# Reading a nanobody interface with a HigA antidote protein

The target was an addiction module antidote protein of the HigA family, from Coriobacteriia. Every structure and every judgment about binding here came from computation, with nothing measured experimentally.

Target sequence: MLIVSRKPTHPGEVLREEFMPDFGLSVAQLAKRLSVSRQSVNELVRERRAVSPDMALRLARLFGTSPQYWLNLQRNVDLWDSLDLGRASIEGIEPLPLCEMG

Starting nanobody: QLQLVESGGGLVQAGGSLRLSCTASGSTNVMGWFRQGPGKEREFVASISRGYKTTYYVDSVKGRFTISRDNAKNTLYLQMNSLKSEDTAVYYCAALYRDYREDSYHWGKGTRVTVSS

A model of the two together, with the target as the first chain:
Amino acid sequence: MLIVSRKPTHPGEVLREEFMPDFGLSVAQLAKRLSVSRQSVNELVRERRAVSPDMALRLARLFGTSPQYWLNLQRNVDLWDSLDLGRASIEGIEPLPLCEMG
Amino acid sequence: QLQLVESGGGLVQAGGSLRLSCTASGSTNVMGWFRQGPGKEREFVASISRGYKTTYYVDSVKGRFTISRDNAKNTLYLQMNSLKSEDTAVYYCAALYRDYREDSYHWGKGTRVTVSS
């Protein structure tokens, strides 16, 4: 069984609640600075769109993060969503009786 | 209101192939296929995440079915090869709709697949 104990923070939430306020950016201003559509930014901050590798590179360049920062947040969401939708098929896998990881 | 519309179901001989489609009226997070055979409970078939497009399959379809998605078209696909009579079911598209932190699951009305021997 995968151990995912809490709903992870979506990269759109981090962008909306931390980065955009810290830099005083509206959706329109962020879209302009990233050279993407306003719809792309709006859907991301509403957590309806994923961070792609392209968007991760753009966000990293603009905000001075690594691209991996955004991609790792997205990976956690993908794992959670997949487990939530397909839980029975994942939980049906029997774990091996392994030594402690250490 | 998110809408999901399936298509591509039909009658096919065992060993044959079908491709199901599901078009969403807007952006979605994880999407998947479920099916309900005669006298059976609805069961998970396959899913695909939005970001990394990571796929999962129930064991009975692994190697025969391929799930994919086109995020630009808001469309989910299921390529079903080497069909067996036990694959006979109504196939339902499912999608996670997330608006901010509020999640809801949405379902299509289903498309019927009948596999004759």

Residues are numbered sequentially along each chain, without an antibody scheme.

The starting design lay along a helical stretch of the target from Leu71 to Ile90. Binder residues Ser49, Gly51 and Tyr52 hydrogen-bonded to the target's Asp78, while Val30, Phe34, Ser47 and Tyr105 of the binder gathered around its Leu85. The nanobody's third hypervariable loop faced a charged patch that included target Lys7, Arg16, Arg46, Glu47 and Arg48. Each round edited the best binder so far, called the template.

## Round 1: T54L and Y100E

Thr54 only grazed target Ser82, while Tyr100 lay against target Arg16 and Arg46, sharing a backbone hydrogen bond with the latter. The double edit ranked higher and became the template.

Leu54 rested against target Asp78 and Leu79, and Glu100 kept the tyrosine's contacts, although binder Arg101 lost a backbone bond to target Lys7. Added nonpolar contact and an acid beside arginines were both plausible benefits, but neither edit was tested alone.

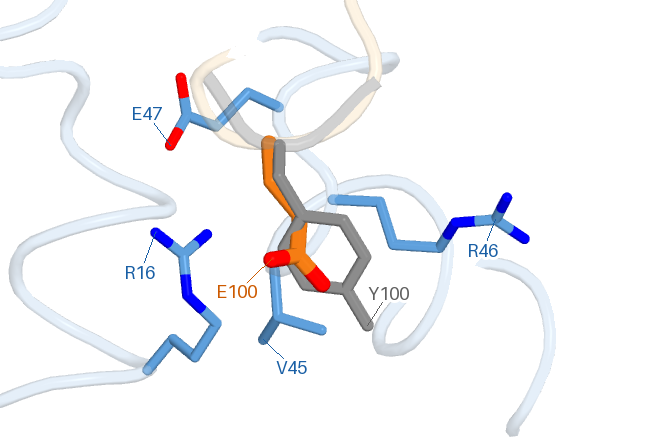
Y100E beside target Arg16, Arg46 and Glu47, with the old side chain gray, the new one orange and target residues blue. Here and below, any dashes link polar atoms that lie close in one sampled model; only those that persist from model to model count as bonds in the text.

## Round 2: Y97R

Tyr97 leaned on target Arg48. With arginine there, the design was far less likely to bind, by the model. Arg97 put a positive charge beside Arg48, and repulsion probably outweighed the new salt bridges from binder Asp99 and Glu100 to target Arg48 and Arg16, respectively.

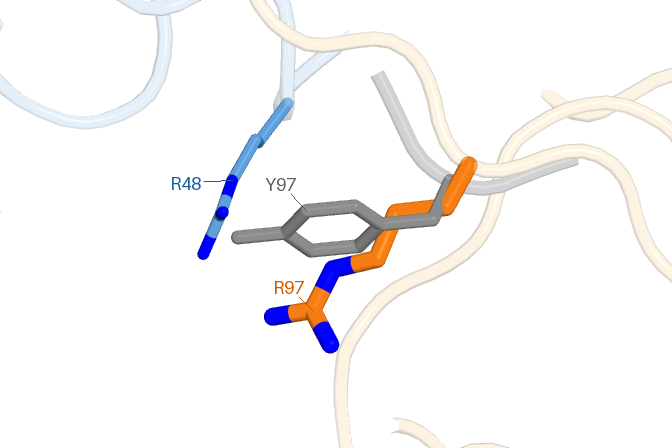
Y97R next to target Arg48.

## Round 3: Y105L

Tyr105 hydrogen-bonded to target Asp84 and covered both it and Leu85. The edit was predicted to be severely damaging. Leu105 merely brushed Leu85, suggesting that a shorter side chain with no polar group could do neither job.

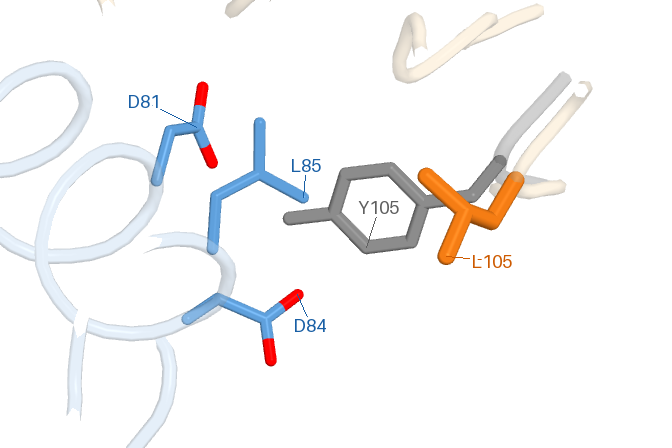
Y105L with target Asp81, Asp84 and Leu85.

## Round 4: G32F

Gly32 made only glancing contact with target Leu85. The phenylalanine variant ranked far lower. It could not be placed reliably on the target, so no contacts explained the result, though a ring may have crowded the space around Leu85.

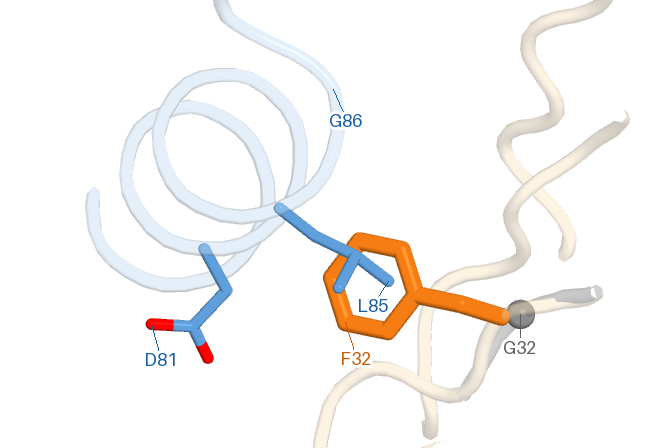
G32F laid onto the template's pose, near target Asp81, Leu85 and Gly86.

## Round 5: Y52E

Tyr52 lay across target Gln74, Arg75 and Asp78, hydrogen-bonding to the Leu71 backbone and, through its own backbone, to Asp78. Glutamate was greatly inferior by the score, and its binding geometry was uncertain. Removing the ring while bringing a negative charge near Asp78 was the likely cost.

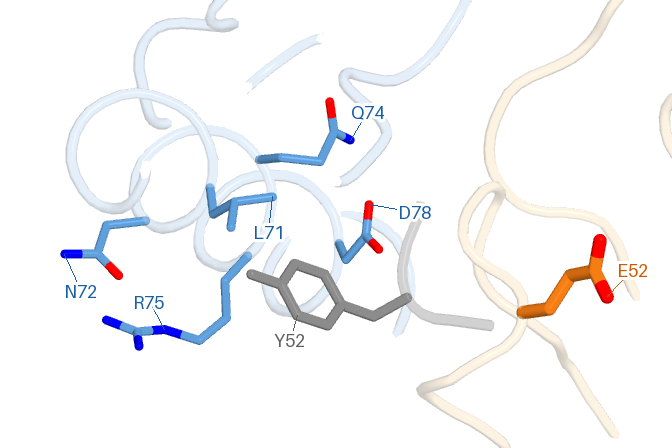
Y52E superimposed on the template's pose, with target Leu71, Gln74, Arg75 and Asp78.

## Round 6: D103I

Asp103 formed a salt bridge with target Lys7. Isoleucine made the design less likely to bind, by the model. It still touched Lys7, but nonpolar contact apparently did not replace the charge pair.

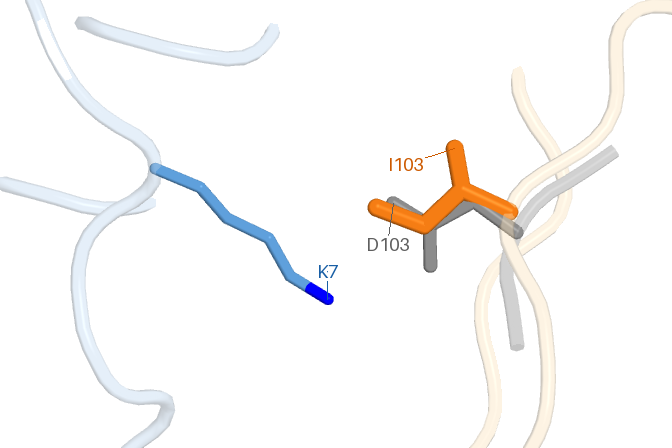
D103I beside target Lys7.

## Round 7: S49Q and R101Q

Ser49 sat against target Asp78 and hydrogen-bonded to it. Arg101 formed salt bridges with target Glu13 and Glu17, close to the positive Arg16. Together the edits ranked far lower and gave no dependable pose. Glutamine may have been too long at position 49, but the two effects could not be separated.

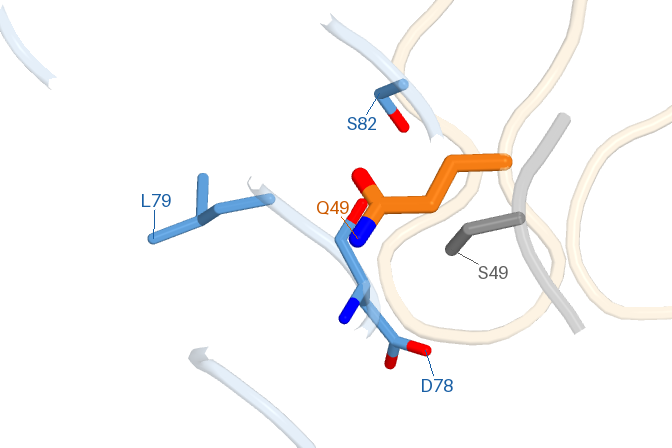
S49Q with target Asp78, Leu79 and Ser82.

## Round 8: V30H and D99T

Val30 touched target Asp81 and Leu85, and Asp99 paired with target Arg46. This combination was predicted to be highly damaging, and the arrangement of the complex was unresolved. Disturbed packing at Leu85, loss of the salt bridge, or both could have been responsible.

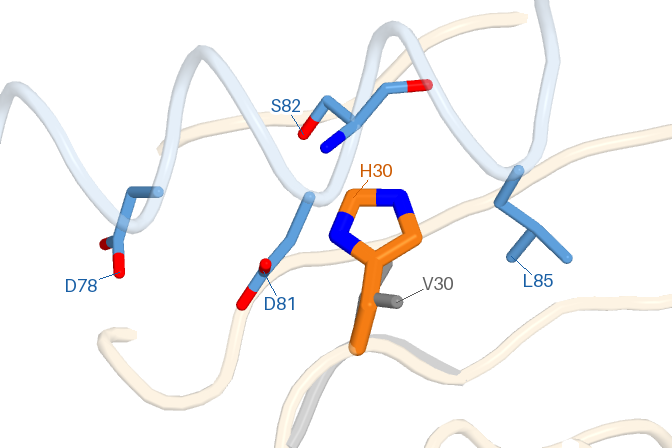
V30H laid onto the template's pose, near target Asp78, Asp81, Ser82 and Leu85.

## Round 9: G32I and S49R

Gly32 scarcely reached target Leu85, while Ser49 bonded to target Asp78. The variant was far inferior by the score, with no trustworthy placement. As in rounds 4 and 7, a lack of room seemed plausible, although neither edit could be blamed individually.

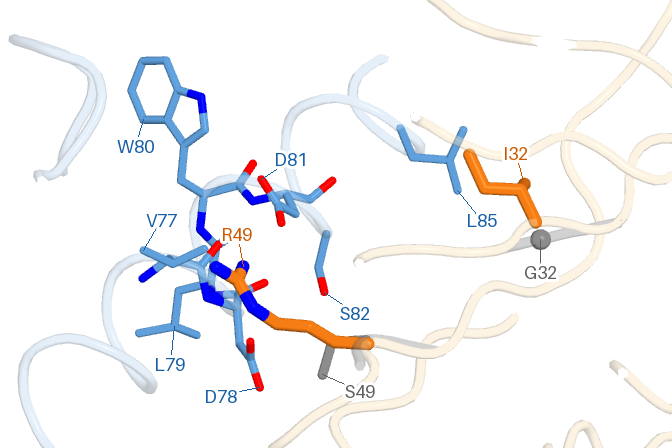
S49R and G32I on the template's pose, along the target helix bearing Asp78, Asp81, Ser82 and Leu85.

## Round 10: R101G

Arg101 still bridged to target Glu13 and Glu17 while sitting near the like-charged Arg16. Removing its side chain was predicted to be advantageous, and the edit was carried forward.

The Gly101 backbone hydrogen-bonded to target Lys7 and Glu47. Glycine's flexibility probably let the loop settle against them, which, with less repulsion from Arg16, may have more than repaid the lost salt bridges.

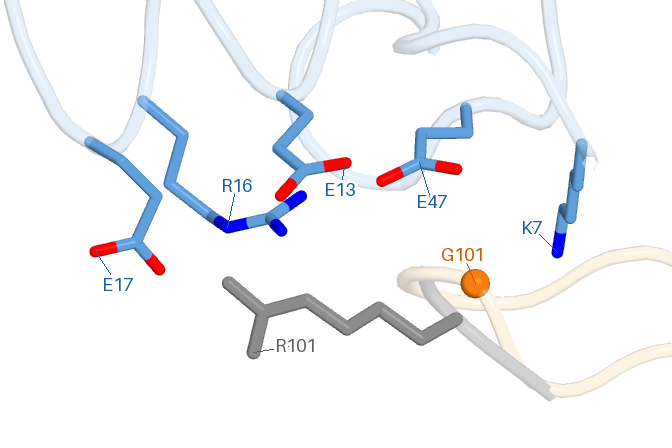
R101G among target Lys7, Glu13, Arg16, Glu17 and Glu47.

## Round 11: G51M

Gly51 bonded through its backbone to target Asp78. The model made the methionine variant much less likely to bind and gave it no reliable pose. A side chain here may have clashed with the target or distorted the turn that held Asp78.

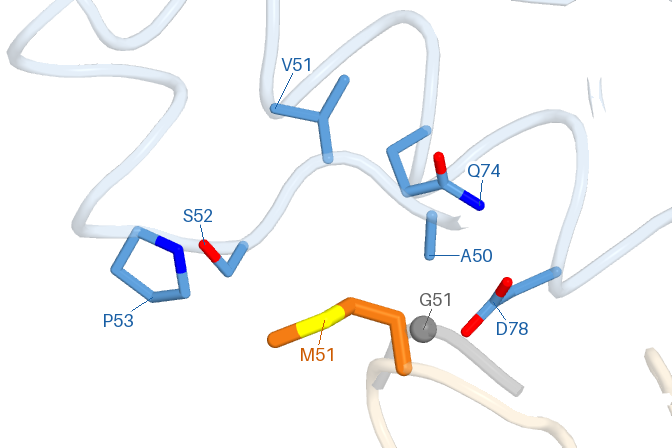
G51M near target Ala50, Pro53, Gln74 and Asp78.

## Round 12: D99Y

Asp99 made a salt bridge with target Arg46. Tyrosine ranked lower. It lay against Arg46, presumably a poor exchange for an opposite charge, and binder Tyr52 also lost its packing against target Asp78.

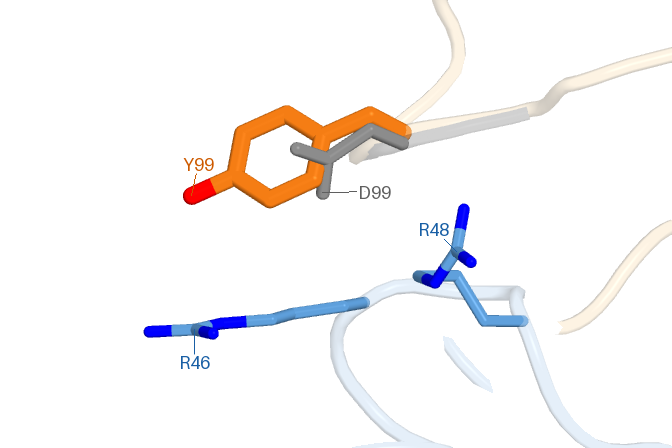
D99Y with target Arg46 and Arg48.

## Round 13: G101Y

Gly101 held target Lys7 and Glu47 by backbone hydrogen bonds. The edit was predicted to be strongly damaging.

Tyr101 found no stable partner. Binder Asn29, Leu96 and Asp99 lost their respective interactions with target Glu47, Asp81 and Arg46, although binder Glu100 gained a salt bridge to Arg46. The bulky ring seemed to have unsettled the wider interface.

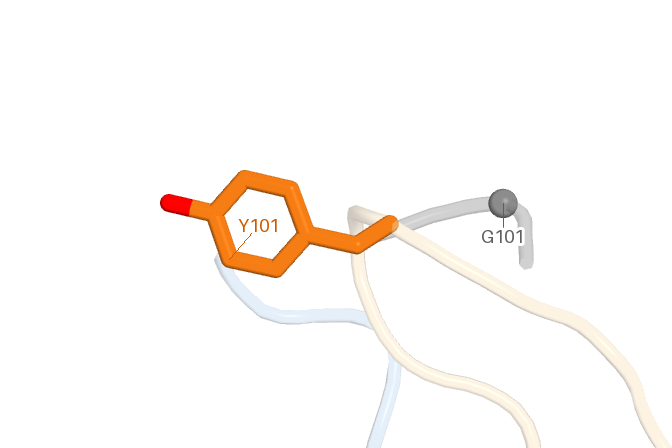
G101Y with the old binder laid onto the new pose and no target residue close enough to draw.

## Round 14: R50E

Arg50 rested on target Arg49 and Ala50, placing like charges together. The glutamate variant was superior by the score and became the template. Glu50 kept both contacts and added a hydrogen bond to the target's Ala50 backbone. That bond and relief from repulsion probably explained the gain.

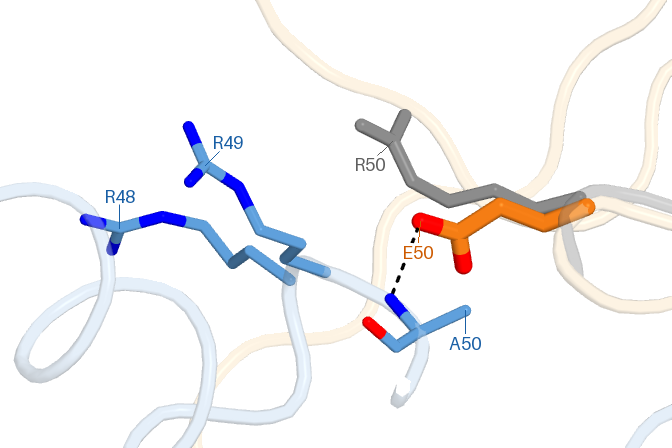
R50E beside target Arg48, Arg49 and Ala50.

## Round 15: G101S

Gly101 retained its backbone bonds to target Lys7 and Glu47. Serine ranked lower. It made no persistent contact despite its small size, suggesting that this loop favored a backbone shape most accessible to glycine.

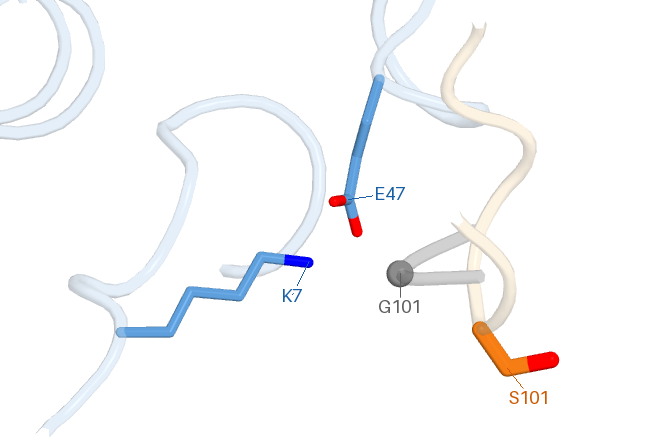
G101S with target Lys7 and Glu47.

## Round 16: Y105H

Tyr105 still bonded to target Asp84 and lay over Asp84 and Leu85. Histidine was inferior by the score.

His105 preserved the Asp84 interactions, but both it and binder Phe34 lost contact with Leu85, while binder Ser27 gained a hydrogen bond to target Glu43. The penalty was smaller than leucine's in round 3, suggesting that tyrosine's hydrogen bond and its reach to Leu85 both mattered.

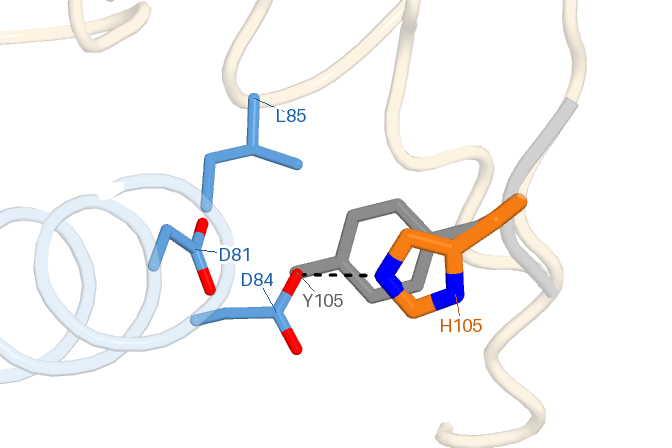
Y105H near target Asp81, Asp84 and Leu85.

## The final design

The best design carried R50E, T54L, Y100E and R101G. It ranked far higher than the start, and its interface was predicted with confidence.

Final sequence: QLQLVESGGGLVQAGGSLRLSCTASGSTNVMGWFRQGPGKEREFVASISEGYKLTYYVDSVKGRFTISRDNAKNTLYLQMNSLKSEDTAVYYCAALYRDEGEDSYHWGKGTRVTVSS

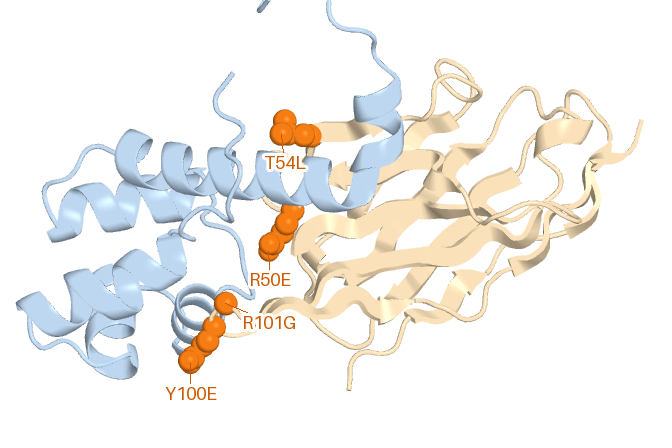
The whole final complex, with the target pale blue, the binder pale orange and side chains differing from the start as orange spheres.

## What this target wants from a binder

Along the target helix, the predictions favored a close fit around Asp78 and Leu85. The binder did best with tyrosines at 52 and 105, each combining packing with hydrogen bonding, and glycines at 32 and 51. Binder Val30, Ser49 and Leu54 also suited this surface, though the evidence came only from paired edits.

Against the target's basic residues, the predictions favored acids at binder positions 50, 99 and 103, with glycine at 101 letting the backbone make the contacts. Binder Glu100, which finally paired with target Arg46, fitted that pattern without being tested alone.

The changes to avoid were positive charge beside target Arg48 or Arg49, bulk at the binder's interface glycines, and uncharged replacements for its Asp99 and Asp103.